The patch of target that our binder covered was mostly helical, with two exposed tryptophans flanked by lysines and arginines. The target was a carbonic anhydrase from an Acidobacteriota bacterium, a member of a family of enzymes that interconvert carbon dioxide and bicarbonate. Every structure was computed, and every effect on binding came from a structure prediction model's scoring of the interface; nothing was measured.

Target sequence: MPSFQPQTKINAQPTDALVVFCSDHRFRAGIEEFLNQGLRLNENYDLLVIPGGPQCLTLVEYLPKFSWAGWRWFRFLVEAHDLKQLILVAHQDCGWYKDLPLHLHDSQEPRKRQEQDLRKAQKSLAKEFPDLNIQSYYAEYDAEGRINVEALES
Starting binder sequence: DDDLMDVFMALYRVLEDIFDSISLSDFEDYEVYARFEDDLMDAGVEILNEYMNGDYDDVEEFKEYARDKLRDAYRELKRRYMR

Computed backbone of the complex, before any changes:
């Protein structure tokens, strides 16, 4: 195929928002609908999509070099793009949390561990970047495949 | 728990100060830079492991020790790898 020309034009509107979520394709469209319709961001956000999503900031005990790399990326994005808003989205049935040996932590429930990790990340980010507005969310699905996105208490 | 994250972040800030202060041109080539970076990050991991394997009740005292130790590691690695 020599080329493809989308009908959508470049979005020239500036943004000060970054969204971070997991690369799991099953949640992608639902999370984007939440971001655009629920939060009314309307595609005006930068995006960091990585396995485990925001977990990259909290692998301190097991993969500290990976977490330091994550923090270096976040600092670059916050400063280079003058970010004012950061949105962190974790999700149910995450492969990263399934593959981690849960016996290396006292939590037996993956969601509880994910929420703990998000709270740690949010607390540390708020200290490092005190002017940054940080909101955390958890995406899950029911037996019919319907997605729900819940705000997590900071 | 939160204390481990505080130590991690103290080390992170030292690492960022170091990386802000150096340029790839300070090294003979990218391979030498990669060895420097690897050794520096390993020094950081060693200090973090020292905290996790020890029983320290004053995290602020350990953070200052950690900063100094990582800076000392940088000075040695600078002599070894930088022009």
């Amino acid at each position: 195929m020599p080329s493809f020309q989308p009908q959508t034009k470049i979005n020239a509107q500036p943004t000060d928002a970054l969204v971070v979520f997991c690369s799991d394709h099953r949640f992608r469209a639902g999370i984007e609908e939440f971001l655009n319709q629920g939060l009314r961001l309307n595609e005006n956000y930068d995006l960091l999509v990585i396995p485990g999503g925001p977990q990259c900031l909290t692998l301190v005990e097991y993969l500290p070099k990976f977490s330091w790399a994550g923090w270096r990326w976040f600092r670059f994005l916050v400063e280079a793009h003058d970010l004012k808003q950061l949105i962190l989205v974790a999700h149910q049935d995450c492969g990263w949390y399934k593959d981690l040996p849960l016996h290396l932590h006292d939590s037996q429930e993956p969601r509880k561990r994910q929420e703990q990790d998000l709270r740690k990340a949010q607390k540390s980010l708020a200290k490092e970047f005190p002017d940054l507005n940080i909101q955390s969310y958890y995406a899950e699905y029911d037996a019919e495949g319907r997605i729900n996105v819940e705000a997590l208490e900071s | 728990d939160d204390d481990l994250m505080d130590v991690f972040m103290a080390l992170y800030r030292v690492l960022e100060d170091i990386f802000d202060s150096i340029s790839l041109s300070d090294f003979e080539d990218y391979e030498v830079y990669a060895r420097f970076e690897d050794d520096l990050m390993d020094a950081g991991v060693e200090i973090l492991n020292e905290y996790m394997n020890g029983d320290y009740d004053d995290v602020e005292e350990f953070k200052e020790y950690a900063r100094d130790k990582l800076r000392d590691a940088y000075r040695e690695l600078k002599r070894r790898y930088m022009r």

Two binder helices sat on that patch. In the first, Phe8, Leu11, Tyr12 and Leu15 met the target's Trp68, and Met5, Phe8, Met9 and Tyr12 met its Trp71. Glu16 paired with the target's Arg72 and Arg75, and Arg13 with its Glu128. In the second, Asp38 and Asp42 paired with the target's Lys65, while Met41, Val45 and Leu48 lay against Lys65, Pro64 and Trp68. This was our first current lead, and each design changed whichever lead stood at the time.

### Design 1: position 44

The mutation was alanine in place of Gly44, on the second helix. With it, the binder was predicted to bind the target about as tightly. Gly44 had only grazed the target's Trp68; Ala44 rested against it. One added methyl group is a small gain in surface, which may be why little changed. The current lead stayed.

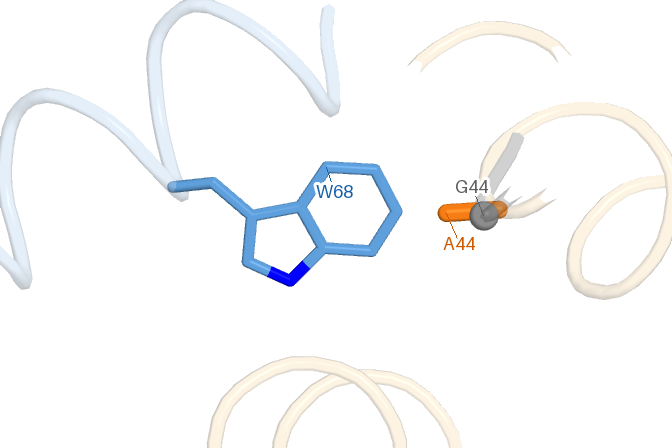
Alanine (orange) in place of Gly44 (gray), near the target's Trp68 (blue). These views use one predicted model apiece and draw its polar contacts as dashes; the text follows the consensus of the predictions, so the two can differ.

### Design 2: position 8

Asparagine in place of Phe8, on the first helix, versus the current lead: weaker, by prediction. Phe8 had packed against the target's Val60, Pro64, Ser67, Trp68 and Trp71. Asn8 kept only Val60, plus hydrogen bonds to Ser67 and Trp68. Binder residues Met5, Tyr12 and Glu37 each lost a contact too. Probably a small polar side chain could not replace the ring's apolar contact. The lead was unchanged.

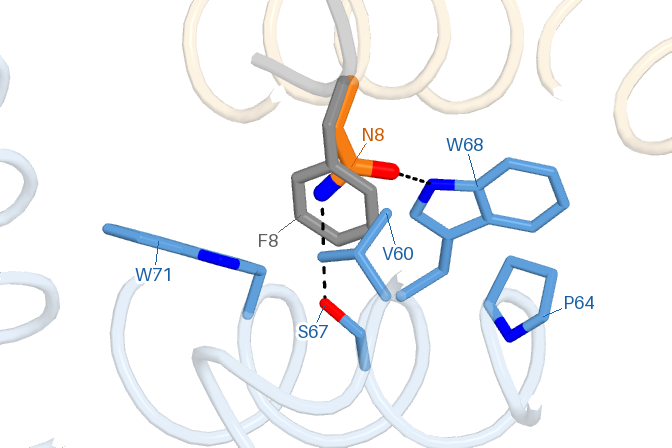
Asparagine in place of Phe8, with the target's Val60, Pro64, Ser67, Trp68 and Trp71.

### Design 3: position 5

It was valine in place of Met5, on the first helix, that was being evaluated, and the resulting binder was predicted to be a far looser one than the current lead. Met5 had reached the target's Trp71 and Ser124. The model could not place the valine version reliably, so its new contacts are unknown. Both residues are apolar, so the shorter reach of valine is the likelier problem. The lead held.

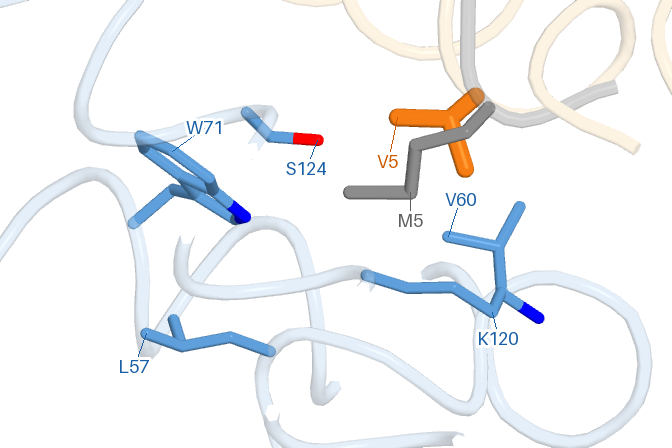
Valine in place of Met5, with the target's Leu57, Val60, Trp71, Lys120 and Ser124.

### Design 4: positions 13, 16 and 44

Three mutations came together: aspartate in place of Arg13, aspartate in place of Glu16, and alanine in place of Gly44. When they were introduced into the current lead, predicted binding declined sharply. Arg13 had paired with the target's Glu128, and Glu16 with its Arg72 and Arg75. Asp13 would set like charge against Glu128, a plausible cost, but no reliable pose came back and the three effects can't be separated. The lead stayed.

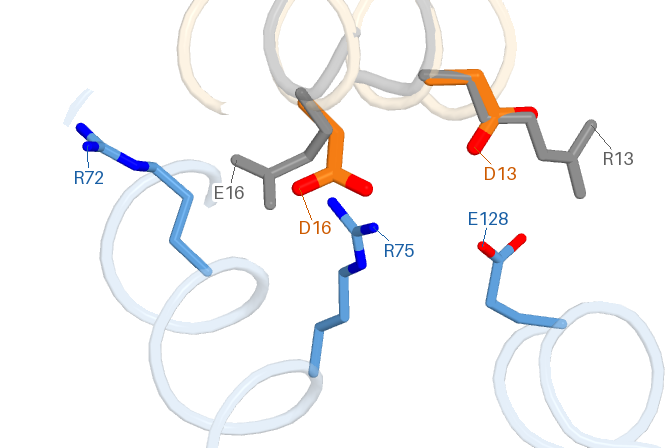
Aspartates in place of Arg13 and Glu16, laid onto the earlier pose, with the target's Arg72, Arg75 and Glu128.

### Design 5: positions 8, 16 and 41

Here we had glutamine in place of Phe8, aspartate in place of Glu16 and phenylalanine in place of Met41. With them, the binder was predicted to bind the target far less tightly. Phe8 had filled the space around the target's two tryptophans, Glu16 had held its arginines, and Met41 had covered Lys65 and Trp68. Losing the aromatic ring at 8 may have hurt, as in design 2, but the pose was unreliable and the blame is shared. The lead stood.

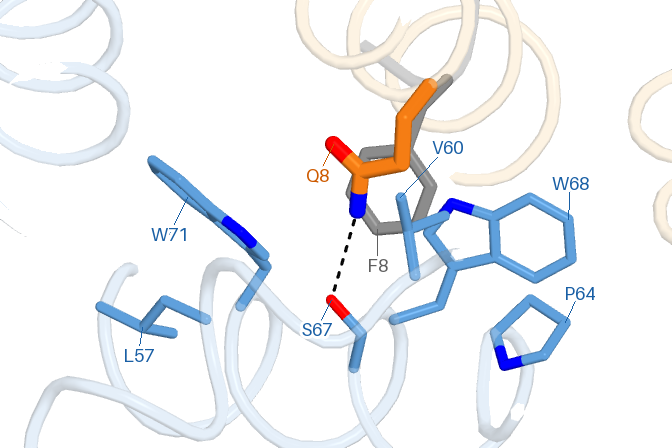
Glutamine in place of Phe8, with the target's Leu57, Val60, Pro64, Ser67, Trp68 and Trp71.

### Design 6: position 11

Isoleucine in place of Leu11, on the first helix, versus the current lead: about equivalent, by prediction. Leu11 had packed against the target's Trp68, and so did Ile11. The two side chains are equally large and equally apolar, which fits the result. The lead was kept as it was.

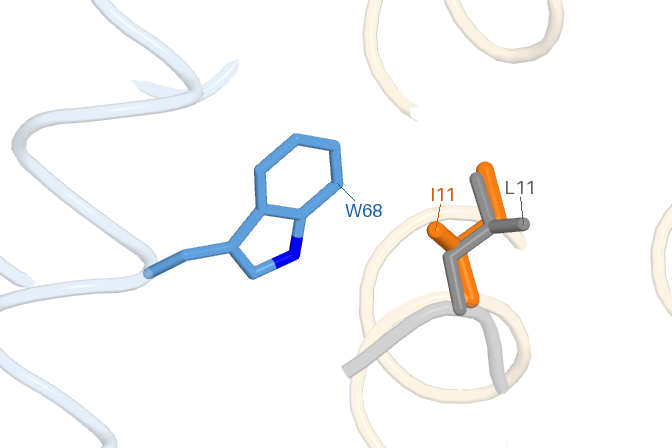
Isoleucine in place of Leu11, beside the target's Trp68.

### Design 7: positions 4, 12 and 37

It was a trio being evaluated, arginine in place of Leu4, histidine in place of Tyr12 and glutamine in place of Glu37, and the resulting binder was predicted to be looser than the current lead. Leu4 had covered the target's Val60 and Glu61. Tyr12 had touched both tryptophans and hydrogen-bonded to the backbone of Trp71. Glu37 had paired with Arg72, a charge attraction that neutral glutamine can't supply. With no dependable pose, we couldn't apportion the loss. The lead stayed.

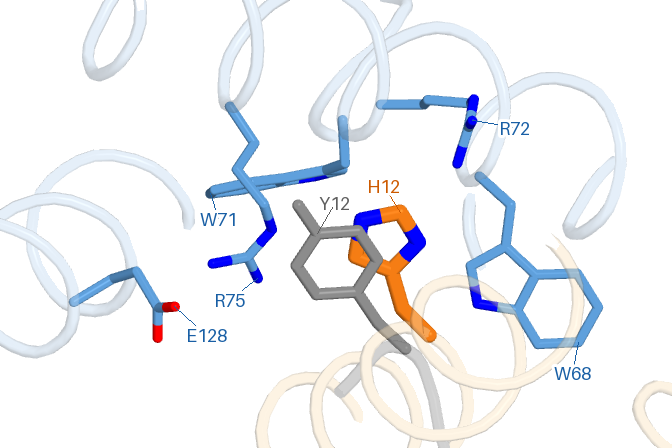
Histidine in place of Tyr12, with the target's Trp68, Trp71, Arg72, Arg75 and Glu128.

### Design 8: position 15

When methionine in place of Leu15, on the first helix, was introduced into the current lead, predicted binding improved. Both side chains packed against the target's Trp68, so the contacts themselves don't explain the gain. Methionine is longer and more flexible, and may simply have fitted the indole better. This design became the current lead, carrying Met15 forward.

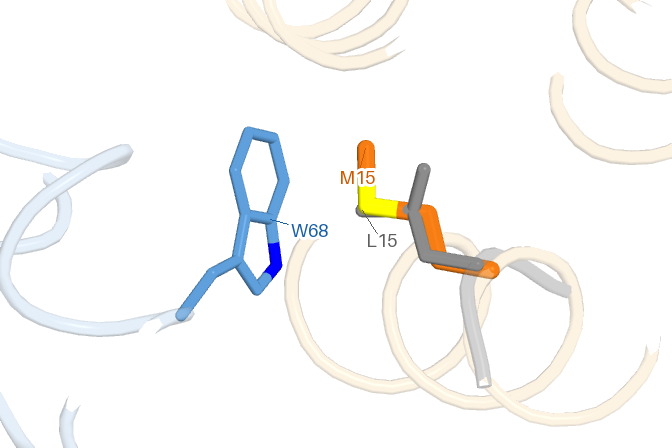
Methionine in place of Leu15, beside the target's Trp68.

### Design 9: positions 8, 16 and 35

The mutations were asparagine in place of Phe8, aspartate in place of Glu16 and glutamate in place of Arg35. With them, the binder was predicted to bind the target far less tightly. Asn8 kept Val60 and a hydrogen bond to Trp68 but lost the rest of the phenylalanine's packing. Asp16 still paired with the target's Arg72 and Arg75, and position 35 had no steady contact before or after. Elsewhere, binder residues Leu11, Phe19 and Glu37 lost contacts, while Asp20, Val45 and Leu48 gained some. The lost aromatic packing is a reasonable suspect, not a proven one. The lead held.

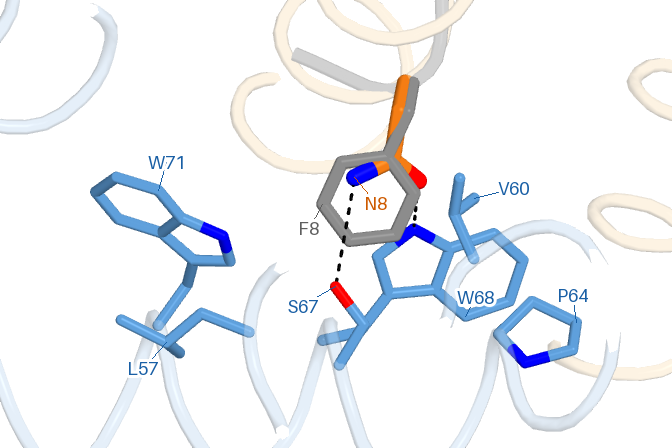
Asparagine in place of Phe8, with the target's Leu57, Val60, Pro64, Ser67, Trp68 and Trp71.

### Design 10: position 48

Glutamate in place of Leu48, on the second helix, versus the current lead: far weaker, by prediction. Leu48 had packed against the target's Pro64 and Trp68. Glu48 had no reliable pose, but a charged side chain is a poor match for two apolar neighbors. The lead stayed.

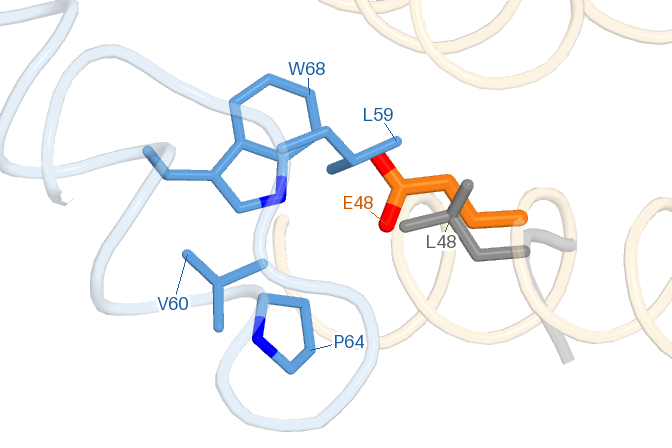
Glutamate in place of Leu48, with the target's Leu59, Val60, Pro64 and Trp68.

### Design 11: position 9

It was glutamine in place of Met9, on the first helix, that was being evaluated, and the resulting binder was predicted to be far looser than the current lead. Met9 had lain against the target's Trp71, Ser124 and Glu128. Glutamine is similar in length, so its polarity is the likelier fault, though the model gave no pose we could trust. The lead was unchanged.

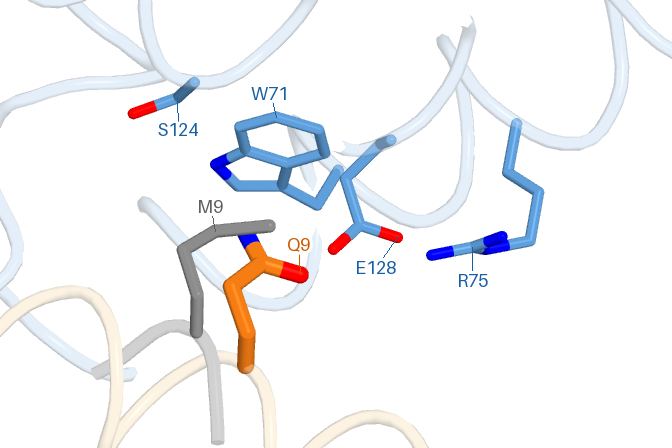
Glutamine in place of Met9, with the target's Trp71, Arg75, Ser124 and Glu128.

### Design 12: positions 8, 16 and 41

Asparagine in place of Phe8, aspartate in place of Glu16 and phenylalanine in place of Met41 went in together. When they were introduced into the current lead, predicted binding declined sharply. As in design 5, the set disturbed the tryptophan contacts, the arginine pairing and the cover over Lys65 at once. Again the pose was unreliable, so no single mutation can be blamed. The lead stood.

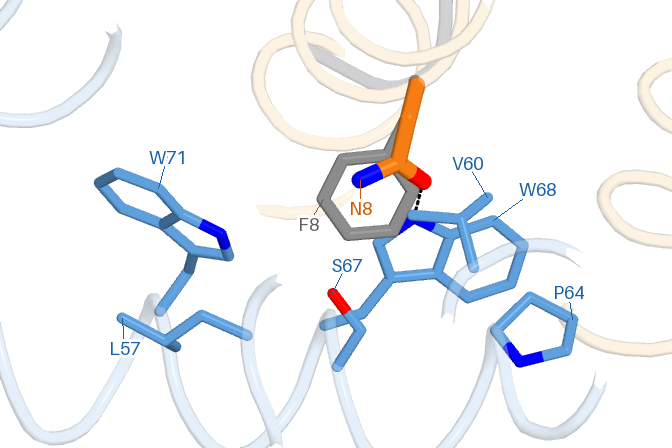
Asparagine in place of Phe8, with the target's Leu57, Val60, Pro64, Ser67, Trp68 and Trp71.

### Design 13: position 41

The mutation was tyrosine in place of Met41, on the second helix. With it, the binder was predicted to bind the target more tightly. Met41 had packed against the target's Lys65 and Trp68. Tyr41 kept both and added a hydrogen bond to Arg72, something methionine's side chain was not doing, and that probably helped. This became the current lead, with Tyr41 joining Met15.

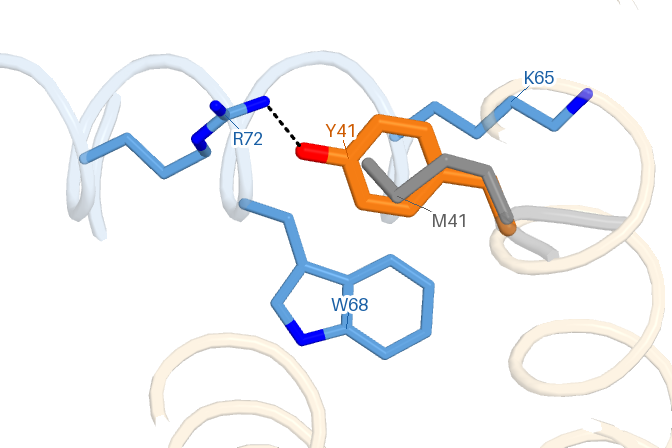
Tyrosine in place of Met41, with the target's Lys65, Trp68 and Arg72.

### Design 14: position 44

Alanine in place of Gly44, now beside Tyr41, versus the current lead: about equivalent, by prediction. As before, glycine's faint touch on the target's Trp68 became a fuller contact, and again the extra methyl was probably too small to matter much. The lead kept its glycine.

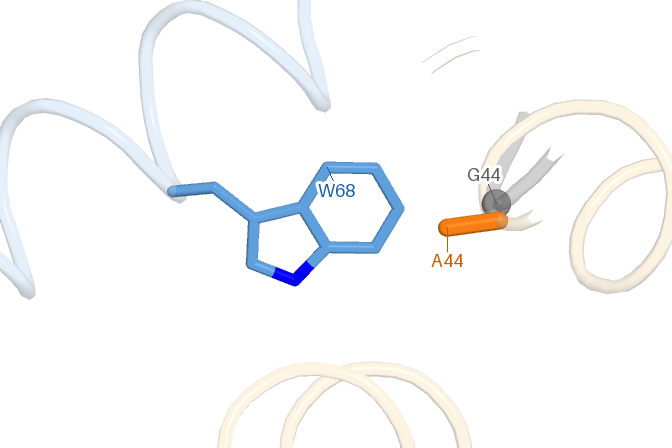
Alanine in place of Gly44 in the newer lead, beside the target's Trp68.

### Design 15: position 48

It was glutamate in place of Leu48 that was being evaluated, this time in the newer lead, and the resulting binder was predicted to be far looser. Leu48 had still been packing against the target's Pro64 and Trp68, and Glu48 again had no dependable pose. Charge against an apolar surface remains the simplest explanation. The lead stayed.

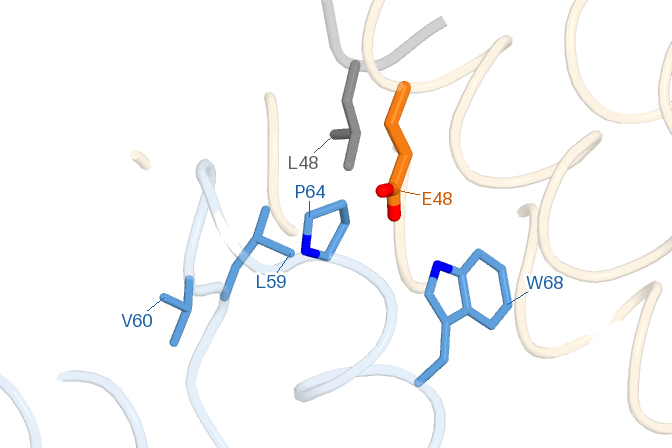
Glutamate in place of Leu48 in the newer lead, with the target's Leu59, Val60, Pro64 and Trp68.

### Design 16: position 32

When aspartate in place of Val32, on the second helix, was introduced into the current lead, predicted binding held about steady. Neither side chain had a steady contact with the target, which fits the small effect. The lead was left alone.

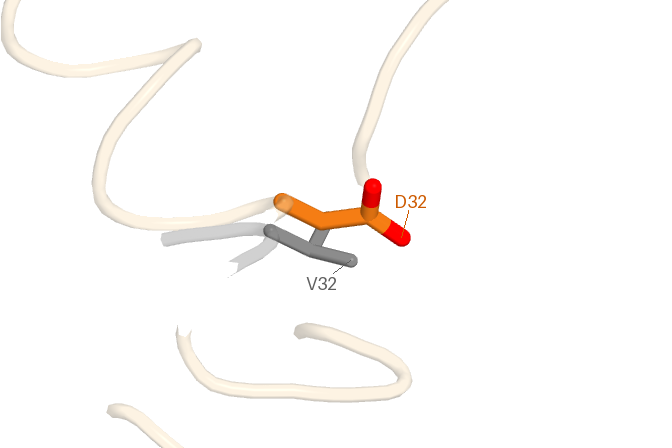
Aspartate in place of Val32, with no target residue close enough to draw.

### Design 17: position 49

The mutation was aspartate in place of Asn49, on the second helix. With it, the binder was predicted to bind the target about as tightly. Here too, neither residue touched the target steadily, so an added negative charge had no partner there. The lead stayed.

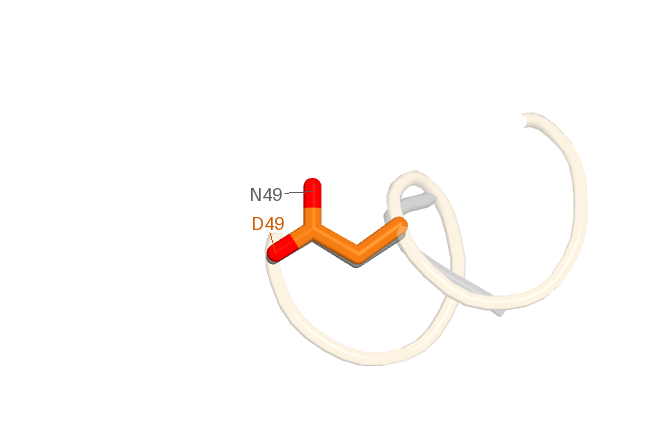
Aspartate in place of Asn49, with no target residue close enough to draw.

### Design 18: positions 15, 16 and 38

Phenylalanine in place of Met15, aspartate in place of Glu16 and asparagine in place of Asp38, versus the current lead: weaker, by prediction. Phe15 still packed against the target's Trp68. Asp16 kept Arg75 but lost Arg72, and Asn38 had a hydrogen bond to Lys65 where Asp38 had a salt bridge. The binder's Tyr12 gained contact with Arg72. Weaker charge pairing may account for the loss, but the three were never separated. The lead held.

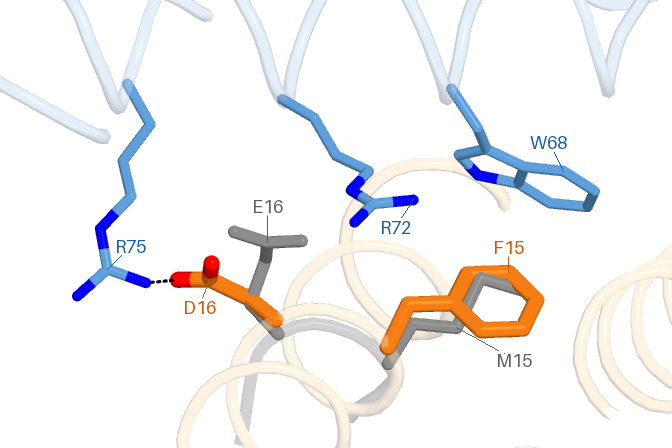
Phenylalanine in place of Met15 and aspartate in place of Glu16, with the target's Trp68, Arg72 and Arg75.

### Design 19: positions 16, 17 and 31

It was methionine in place of Glu16, serine in place of Asp17 and tyrosine in place of Glu31 that were being evaluated together, and the resulting binder was predicted to be tighter than the current lead. Glu16's salt bridges gave way to Met16 packing along the target's Arg72 and Arg75. Positions 17 and 31 had no steady contact before or after, but the binder's Tyr33 gained a hydrogen bond to Arg72. Methionine can lie against the apolar stretch of an arginine side chain, which may have offset the lost charge pairing. All three mutations were carried forward.

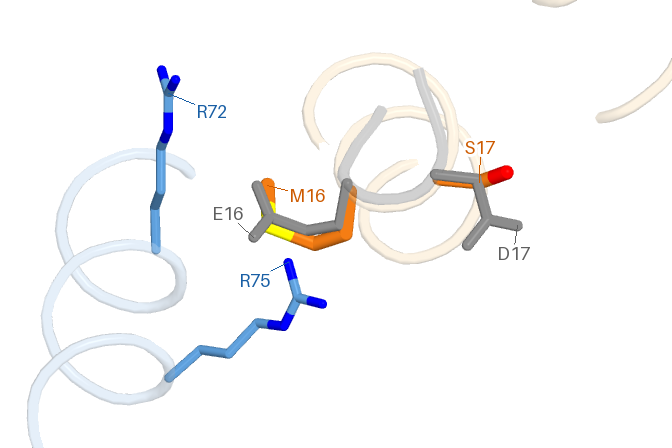
Methionine in place of Glu16 and serine in place of Asp17, with the target's Arg72 and Arg75.

### The best design

That last design was the best overall, predicted to bind far more tightly than the start. It carried Met15, Met16, Ser17, Tyr31 and Tyr41.

Final binder sequence: DDDLMDVFMALYRVMMSIFDSISLSDFEDYYVYARFEDDLYDAGVEILNEYMNGDYDDVEEFKEYARDKLRDAYRELKRRYMR

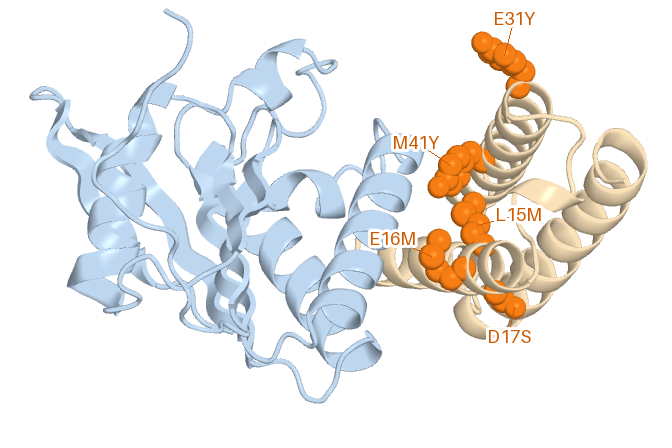
The final complex, target in pale blue and binder in pale orange, with the changed side chains as orange spheres.

### What this target wants

The predictions favored an apolar first helix against the target's Trp68 and Trp71. Position 8 wanted its large aromatic: asparagine alone was predicted to weaken binding, and every set that removed the phenylalanine lost too. Positions 5 and 9 wanted methionine, since neither shorter valine at 5 nor polar glutamine at 9 was tolerated. Position 11 accepted leucine or isoleucine, and position 15 did better with methionine than leucine.

On the second helix, position 48 needed to stay apolar, and glutamate there was the thing to avoid. Tyrosine suited position 41, where it could cover Lys65 and Trp68 and also reach Arg72. Position 44 hardly distinguished glycine from alanine, and single changes at 32 and 49, away from the target, mattered little.

Around the target's Lys65, Arg72 and Arg75, acidic partners such as Asp20, Glu37, Asp38 and Asp42 remained in the final interface, as did Arg13 opposite Glu128. Keeping those charges matched is sensible, though no mutation tested one of them alone. Position 16 is the open case: aspartate appeared only in sets that lost, and methionine only in a set that gained, so a long side chain there is favored but not proven.